# Editing a minibinder against a DUF3189 family protein

The surface this binder covers is a largely hydrophobic helical face, bordered by loops and a few strand residues, on a DUF3189 family protein from Alkaliphilus. The 77-residue binder meets it with a helix, its first and third strands, and nearby loops.

Target sequence: MKYIYVFKKNDYAALLAAYIHLKMDYKHIKTKAIEPMKLFFMGIDHKLNEVYIIKSSCKIKILINILNGLATIFNHSIIIINLSKYDSFFYRINKKELNRSINKRMLEWRL

Starting binder: MKKKKRFNLTLINFKSRLKASMSDKEVERFVKRALKKLKKFGKDFGIDIDRVSFKRSDDESEIELQIDFYYDDDDDD

The predicted pose of the binder on its target:
């Protein structure tokens, strides 16, 4: 299975989601500017799923459509996680609420 | 407005069957088939797939797919 976290503005949220998914220590995430339109491999989880992030410079709906098309063409099982909710100014400045929201979603997905 | 915006999408190891052990000819054949399918798929959402290409990493352990596409940004969400 390939998990792909897509976002436009909140690089920290994408890194946080990937770190939580991979059960990595996220206390000291250094937010580095992420190159858009490039799929970054973040690691393999304990169930041997691949975890990726991608920053979109196009409409995120278009990126998701392209990724789903590629999965169909290549017969991949993918799960796309849209993190655009966290692009809002509220979540970009309020990391406590961001952490709470992402952790809650990860629990709901049993990751 | 009706300006087309162009993008390049870069994918690393997205398809497990696109192995670094494949020859350049095998990869090119795969990419050519993928381009055909992706162009057909893209017409359904109003995107134009211009080119699909590949690049090997410096240590040849990975193959990168590169997809050039464009669309009219009418913003009709």
């Amino acid at each position: 299975m390939k998990y792909i976290y897509v976002f436009k503005k909140n690089d920290y949220a994408a890194l946080l989601a990937a770190y939580i998914h991979l059960k990595m220590d996220y206390k000291h995430i250094k937010t580095k500017a992420i190159e858009p339109m490039k799929l970054f491999f973040m690691g393999i989880d304990h169930k041997l799923n691949e975890v990726y992030i991608i920053k979109s410079s196009c409409k995120i709906k278009i990126l998701i459509n392209i990724l789903n098309g590629l999965a169909t063409i290549f017969n991949h099982s993918i799960i796309i996680i849209n993190l655009s909710k966290y692009d809002s100014f509220f979540y970009r400045i309020n990391k406590k609420e961001l952490n709470r929201s992402i952790n809650k979603r990860m629990l709901e997905w049993r990751l | 407005m009706k300006k087309k915006k162009r993008f390049n999408l870069t994918l690393i190891n997205f398809k497990s069957r696109l192995k670094a052990s494949m020859s350049d000819k095998e990869v090119e054949r795969f990419v050519k088939r993928a381009l055909k399918k992706l162009k057909k798929f893209g017409k359904d959402f109003g995107i134009d797939i211009d080119r699909v290409s590949f690049k090997r990493s410096d240590d040849e352990s990975e193959i990168e797919l590169q997809i050039d596409f464009y669309y009219d940004d009418d913003d009709d969400d």

All structures and changes in binding here are computed, and none has been checked by measurement. Each mutant is built on the best design so far, the incumbent, and compared with it. Residues belong to the binder unless marked as the target's.

## Mutant 1

Should glutamate be put in place of Tyr71, recognition of the target is predicted to deteriorate. On the third strand, tyrosine lies against target Cys58, Lys59 and Ile62 and hydrogen-bonds to that lysine's backbone. Glutamate loses the bond and the cysteine contact, and Asp73's salt bridge to target Lys59 also goes. An opposite charge beside the lysine apparently cannot replace the ring. The incumbent stays.

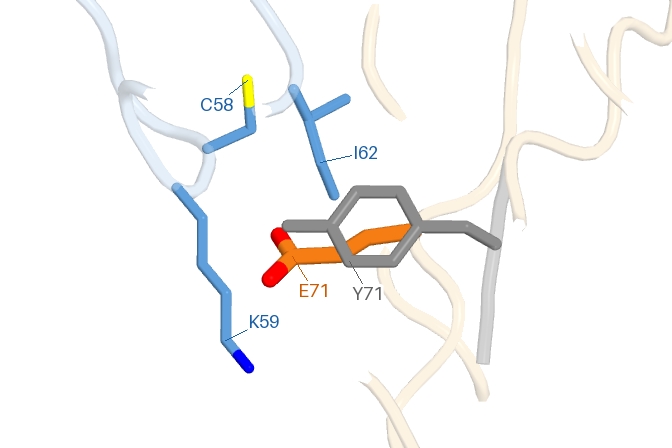
Glutamate in place of Tyr71 near target Cys58, Lys59 and Ile62, with the old side chain gray, the new one orange and the target's residues blue. These views use one predicted model apiece and draw its polar contacts as dashes; only those that persist from model to model count as bonds in the text.

## Mutant 2

Asparagine in place of Asp75 is expected to leave affinity intact. Neither residue makes a lasting target contact from this loop, so the charge probably matters little. The edit is not kept.

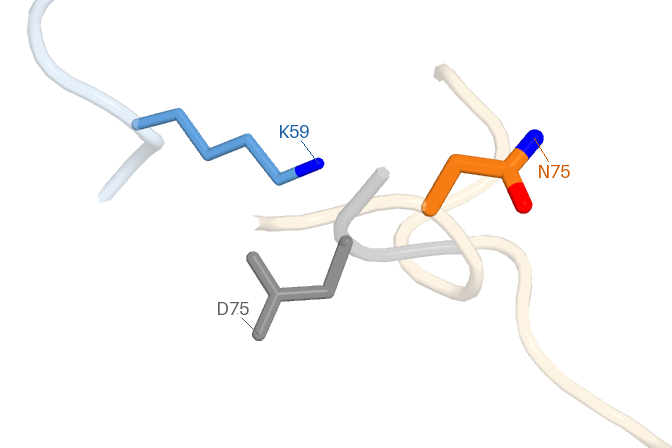
Asparagine in place of Asp75, with target Lys59.

## Mutant 3

The variant with leucine in place of Phe30, arginine in place of Lys37, valine in place of Phe41 and leucine in place of Tyr71 is a weaker predicted binder and is dropped. On the helix, Leu30 lets go of target Phe74 and Val41 of target Asn65 and Gly69, while Arg37 still meets target Ile73. Leu71 retains only target Ile62. Replacing rings with smaller side chains plausibly costs coverage, though no single edit can be blamed.

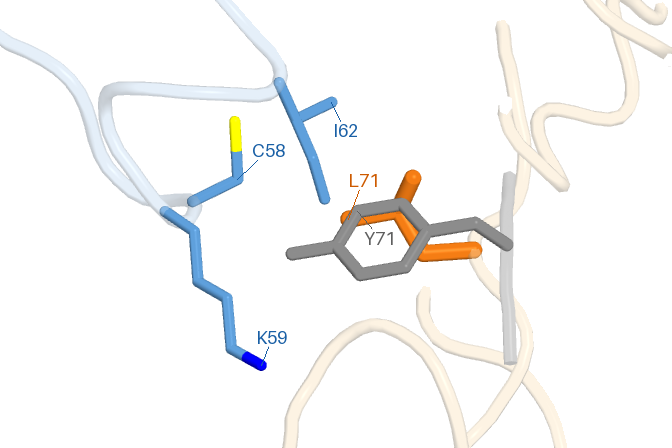
Leucine in place of Tyr71, with target Cys58, Lys59 and Ile62.

## Mutant 4

With tyrosine in place of Phe45, modelled recognition continues essentially unaltered. Either ring rests on target Asn65 from the binder's helix, and the hydroxyl finds no partner on the target. The incumbent stands.

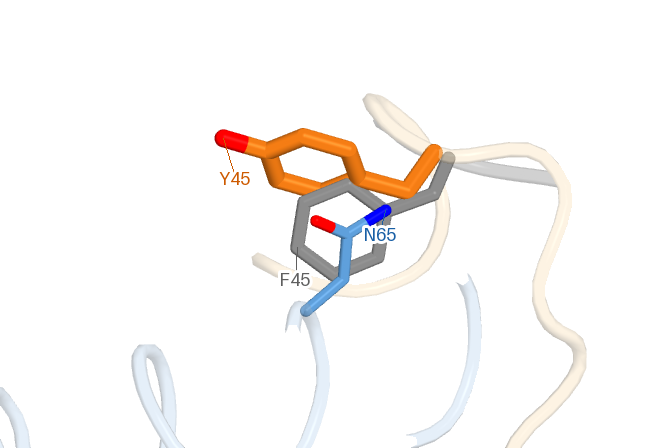
Tyrosine in place of Phe45, with target Asn65.

## Mutant 5

Isoleucine in place of Phe7, with phenylalanine in place of Leu38, is expected to lower affinity. On the first strand, Ile7 keeps target Cys58 but trades target Ser57 for Met37. Phe38 meets target Leu70 and Ile73, as leucine does. Elsewhere, Tyr71 loses its hydrogen bond and Leu9 leaves target Leu63, suggesting a disturbed fit. Both edits are discarded.

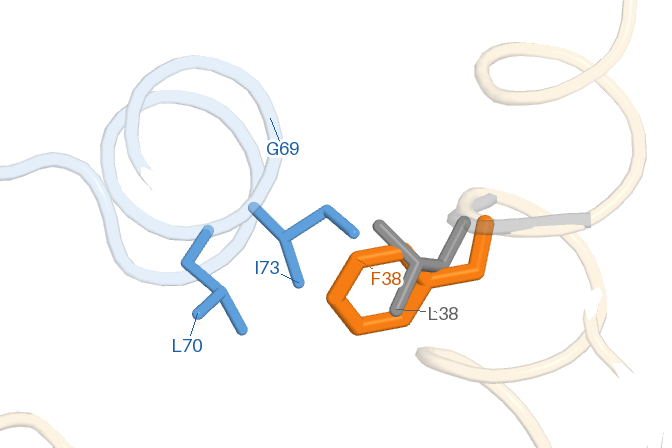
Phenylalanine in place of Leu38, with target Gly69, Leu70 and Ile73.

## Mutant 6

The variant with tyrosine in place of Asn8 is about level with the incumbent in predicted binding. Both side chains only graze target Met37 from the first strand, so the ring seems to have little to cover. Asn8 stays.

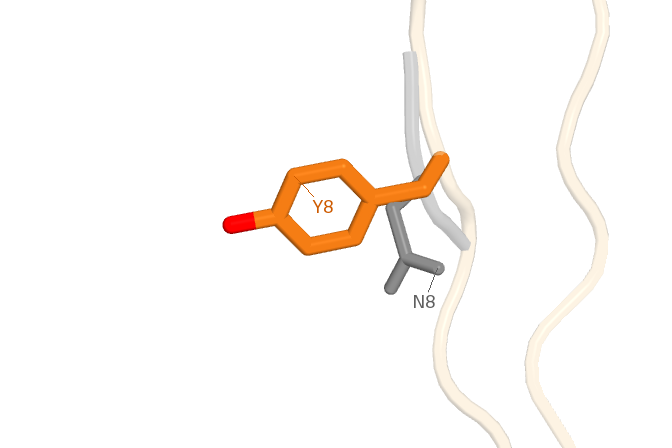
Tyrosine in place of Asn8, with no target residue near enough to draw.

## Mutant 7

Should asparagine go in place of Asp74, recognition is predicted to stay much the same. This loop aspartate only brushes target Lys59, and asparagine makes no lasting contact, so there seems little to lose. The incumbent remains.

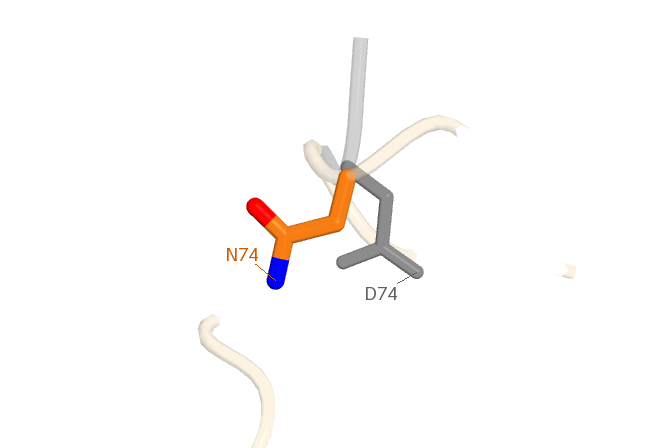
Asparagine in place of Asp74, with no target residue within drawing range.

## Mutant 8

Leucine in place of Lys15 is expected to raise affinity. The loop gives up a backbone hydrogen bond to target His76 and instead sets leucine against target Phe74. Asn13's bond to target Tyr52 and Leu65's contact with target Phe74 also disappear. Covering the aromatic ring with a nonpolar side chain presumably outweighs these losses. This becomes the incumbent.

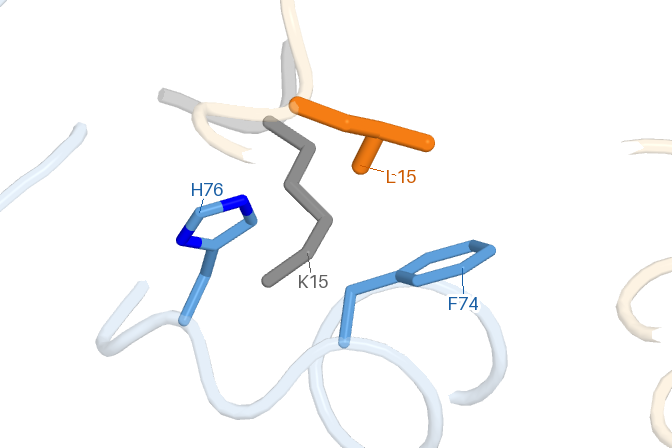
Leucine in place of Lys15, with target Phe74 and His76.

## Mutant 9

The variant with glutamate in place of Arg17 is a stronger predicted binder and takes over as incumbent. Arginine has no stable contact from this loop, whereas glutamate leans on target Phe74 and hydrogen-bonds to target His76. A carboxylate is a good acceptor for histidine, which may explain the gain despite the loss of Asp73's salt bridge.

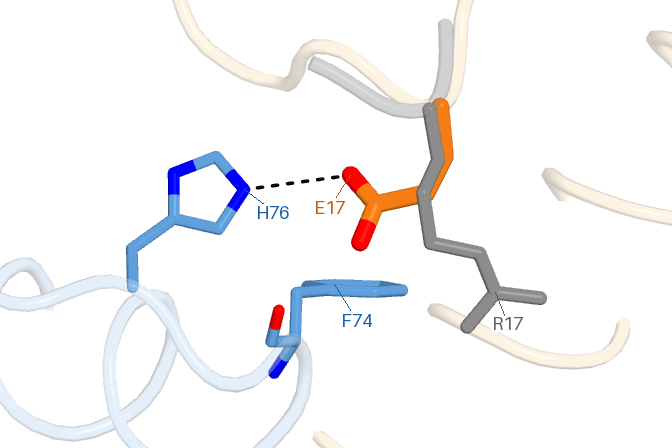
Glutamate in place of Arg17, with target Phe74 and His76.

## Mutant 10

With glutamine in place of Phe7, valine in place of Phe69, glutamate in place of Tyr71 and tyrosine in place of Asp74, predicted recognition deteriorates sharply. Gln7 hydrogen-bonds to target Ser57 but leaves target Cys58. On the third strand, Phe69 covers target Met37, Cys58, Ile62 and Ile66, while valine only skims the cysteine and Ile62. Glu71 hardly reaches the target, and Tyr74 finds no hold. Stripping the aromatic cluster around target Cys58 is the likely cause. Nothing is kept.

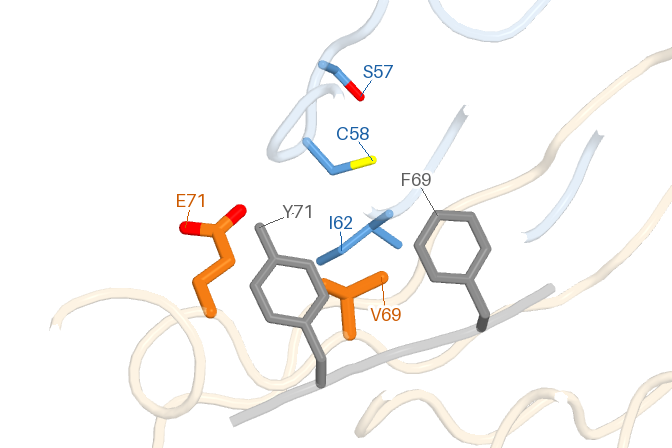
Glutamate in place of Tyr71 and valine in place of Phe69, with target Ser57, Cys58 and Ile62 and the old binder overlaid on the new pose.

## Mutant 11

Methionine in place of Leu9, with glutamate in place of Lys37, is expected to leave affinity about where it is. From the first strand, methionine keeps target Leu63, leaves target Met37 and reaches target Ile54, Ile66 and Leu67. Glu37 still touches target Ile73 despite the reversed charge. The wider hydrophobic reach brings no evident net gain, and the incumbent stays.

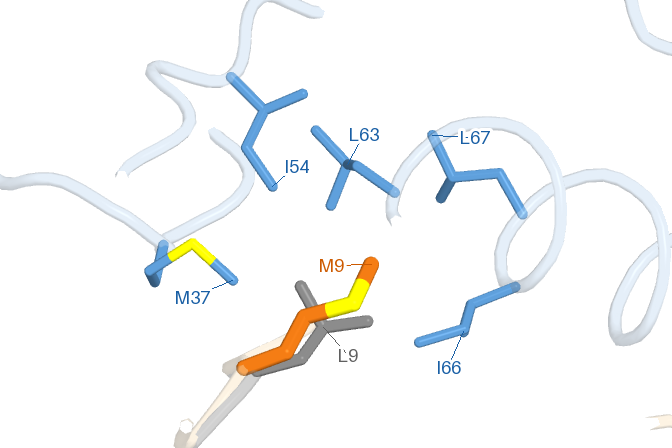
Methionine in place of Leu9, with target Met37, Ile54, Leu63, Ile66 and Leu67.

## Mutant 12

The variant with isoleucine in place of Thr10, tyrosine in place of Phe14, tyrosine in place of Phe45 and isoleucine in place of Val52 is predicted to bind more strongly. Ile10, a good strand former, preserves the backbone hydrogen bonds with target Met37 and Leu39. In the loop, Tyr14 keeps target Lys2, Ile4 and Leu39 and exchanges target Ile78 for Tyr52. Tyr45, neutral alone earlier, stays on target Asn65, and Ile52 sits away from the interface. Asp73's salt bridge returns. Credit cannot be divided, and all four edits carry forward.

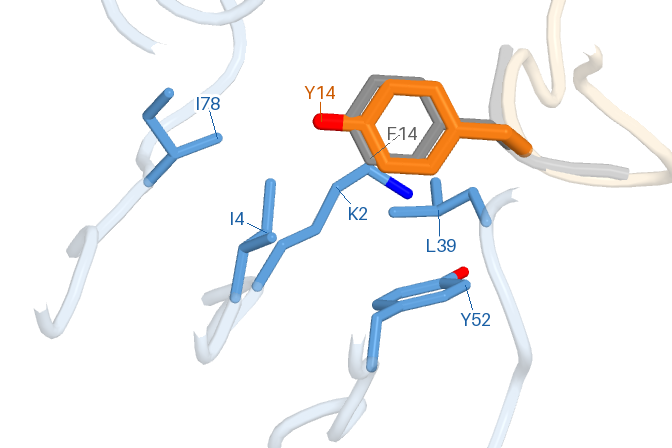
Tyrosine in place of Phe14, with target Lys2, Ile4, Leu39, Tyr52 and Ile78.

## Mutant 13

Should the binder carry threonine in place of Phe7, alanine in place of Ile10, phenylalanine in place of Ala34 and serine in place of Leu38, recognition is predicted to decline. Ala10 keeps the backbone bonds, and Phe34 gains target Leu70, Ile73 and Phe74. However, Thr7 makes only glancing contacts, Ser38 largely abandons the target helix, and Glu17 loses its hydrogen bond. The small polar replacements probably leave hydrophobic surface uncovered. The incumbent holds.

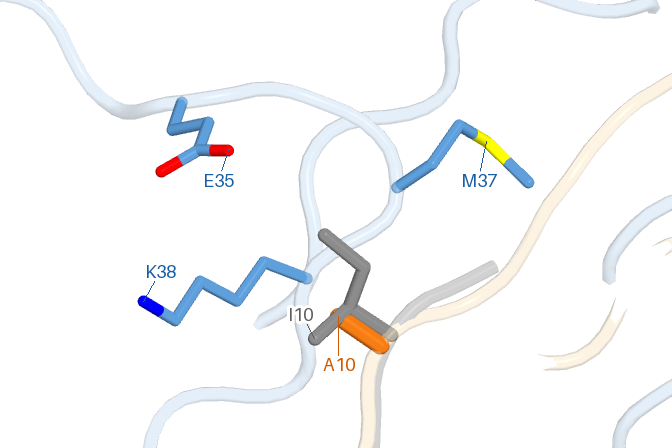
Alanine in place of Ile10, with target Glu35, Met37 and Lys38.

## Mutant 14

Aspartate in place of Ile10 is expected to lower affinity greatly and is rejected. The backbone bonds to target Met37 and Leu39 vanish, along with the contact with target Lys38. The binder shifts, moving Phe7 onto target Ile54 and Leu63. Aspartate is a poor strand former, and its charge may sit badly beside paired backbones, either of which could undo the pairing.

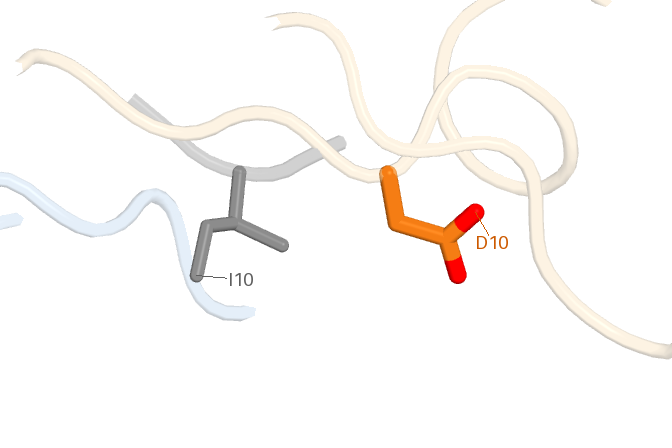
Aspartate in place of Ile10, with the old binder overlaid on the new pose and no target residue near enough to draw.

## Mutant 15

The variant with methionine in place of Ala34 and serine in place of Tyr70 is a stronger predicted binder and becomes the incumbent. From the helix, alanine scarcely reaches target Phe74, while the longer, flexible methionine settles against it. Position 70, on the third strand, has no regular target contact either way. Methionine is the more obvious explanation, but neither edit is tested alone.

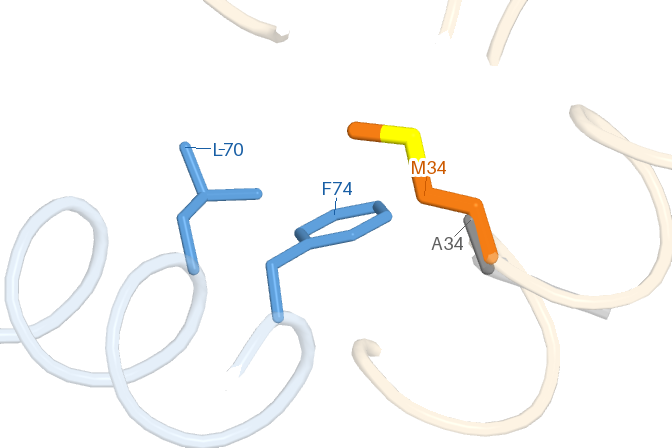
Methionine in place of Ala34, with target Leu70 and Phe74.

## Mutant 16

With arginine in place of Ile10, tyrosine in place of Lys37, alanine in place of Ile47 and tryptophan in place of Phe69, modelled recognition deteriorates. Arg10 keeps the backbone pairing and adds a salt bridge to target Glu35, while Tyr37 and Trp69 touch the same residues as their predecessors. In the loop, Ala47 loses target Ile66 and nearly loses target Ile62. That gap may be responsible, as may tryptophan's bulk or the loss of Asp73's salt bridge. The incumbent is retained.

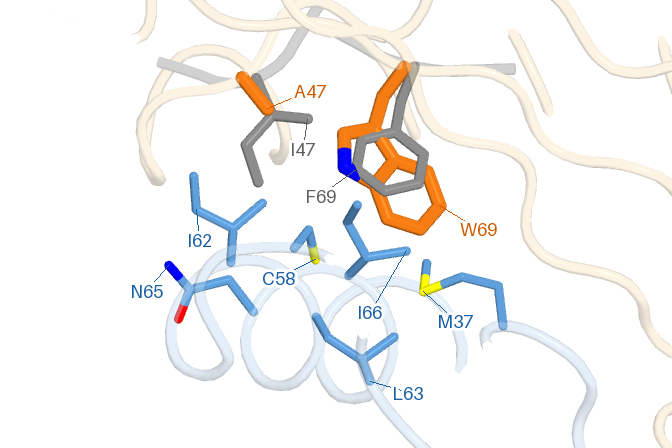
Tryptophan in place of Phe69 and alanine in place of Ile47, with target Met37, Cys58, Ile62, Leu63, Asn65 and Ile66.

## Mutant 17

Tyrosine in place of Leu38, with arginine in place of Tyr71, is expected to reduce affinity. Tyr38 keeps leucine's contacts and hydrogen-bonds to the backbone of target Ile66, but Arg71 holds only target Ile62. Ile47 and Ile67 also slip off target Ile62 and Leu70, respectively. Losing the ring at 71 may again be costly, although crowding at 38 is possible too. Neither edit is kept.

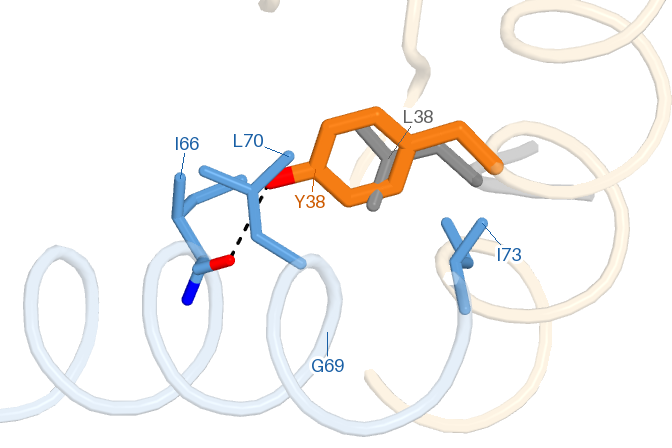
Tyrosine in place of Leu38, with target Ile66, Gly69, Leu70 and Ile73.

## Mutant 18

The variant with proline in place of Ser16 is much like the incumbent in predicted binding. Proline meets target His76, where serine now has no steady contact. The loop seems to tolerate the rigid residue without profiting, so serine stays.

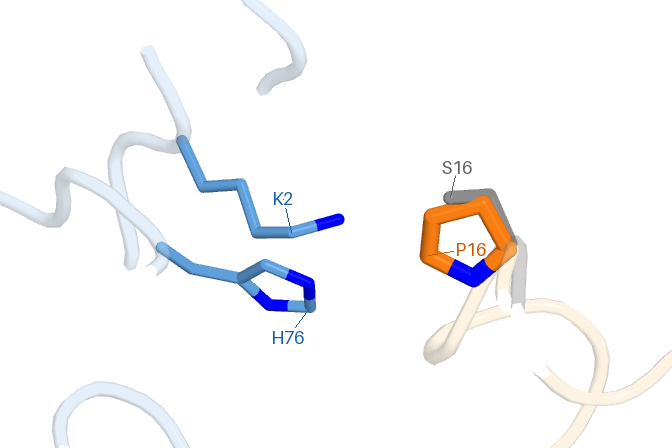
Proline in place of Ser16, with target Lys2 and His76.

## Mutant 19

Should the binder take valine in place of Leu15, tyrosine in place of Phe41, lysine in place of Tyr45 and asparagine in place of Asp77, recognition is predicted to hold steady. Val15 still covers target Phe74, Tyr41 adds target Asn68 to Gly69, Lys45 stays on target Asn65, and Asn77 grazes target Lys59. Tyr14 loses its backbone bond to target Lys2. The main contacts survive, which may explain the tie, and the incumbent stays.

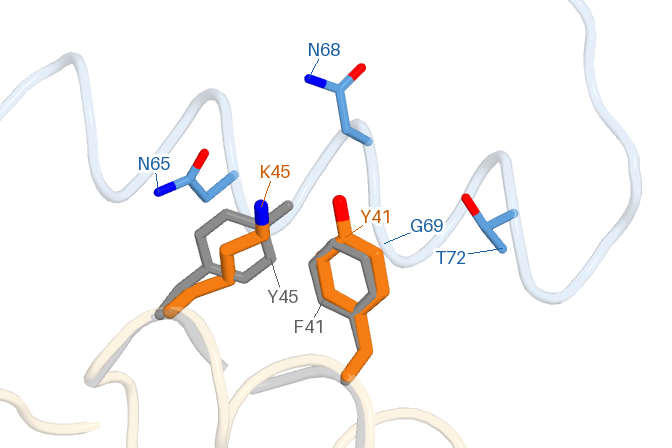
Tyrosine in place of Phe41 and lysine in place of Tyr45, with target Asn65, Asn68, Gly69 and Thr72.

## What this target wants from a binder

The best design is mutant 15, which carries Ile10, Tyr14, Leu15, Glu17, Met34, Tyr45, Ile52 and Ser70. It is predicted to bind far better than the starting binder, with a confidently modelled interface.

Final binder: MKKKKRFNLILINYLSELKASMSDKEVERFVKRMLKKLKKFGKDYGIDIDRISFKRSDDESEIELQIDFSYDDDDDD

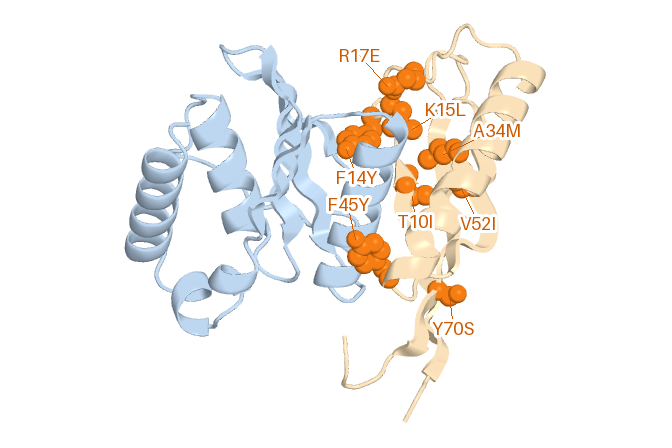
The final complex, with the target pale blue, the binder pale orange and side chains that differ from the start as orange spheres.

The predictions favor a first strand that pairs with target Met37 and Leu39 through position 10. Isoleucine is the residue retained there, and threonine, alanine and arginine also preserve the pairing. Nearby, an aromatic residue at 14 covers target Lys2, Ile4 and Leu39.

Around target Phe74, they favor nonpolar side chains at 15, 30 and 34, with glutamate at 17 reaching target His76. Leu38, Ile47 and Ile67 cover the rest of the hydrophobic helical face, and the rings of Phe7, Phe69 and Tyr71 gather around target Cys58. Positions 37 and 45 appear more forgiving, while edits at 8, 74 and 75 alone change little.

The clearest things to avoid are aspartate at 10 and glutamate at 71. Shrinking the side chains at 7, 38, 47 or 69, or enlarging those at 38 or 69, also looks unfavorable, though that evidence comes only from combined edits.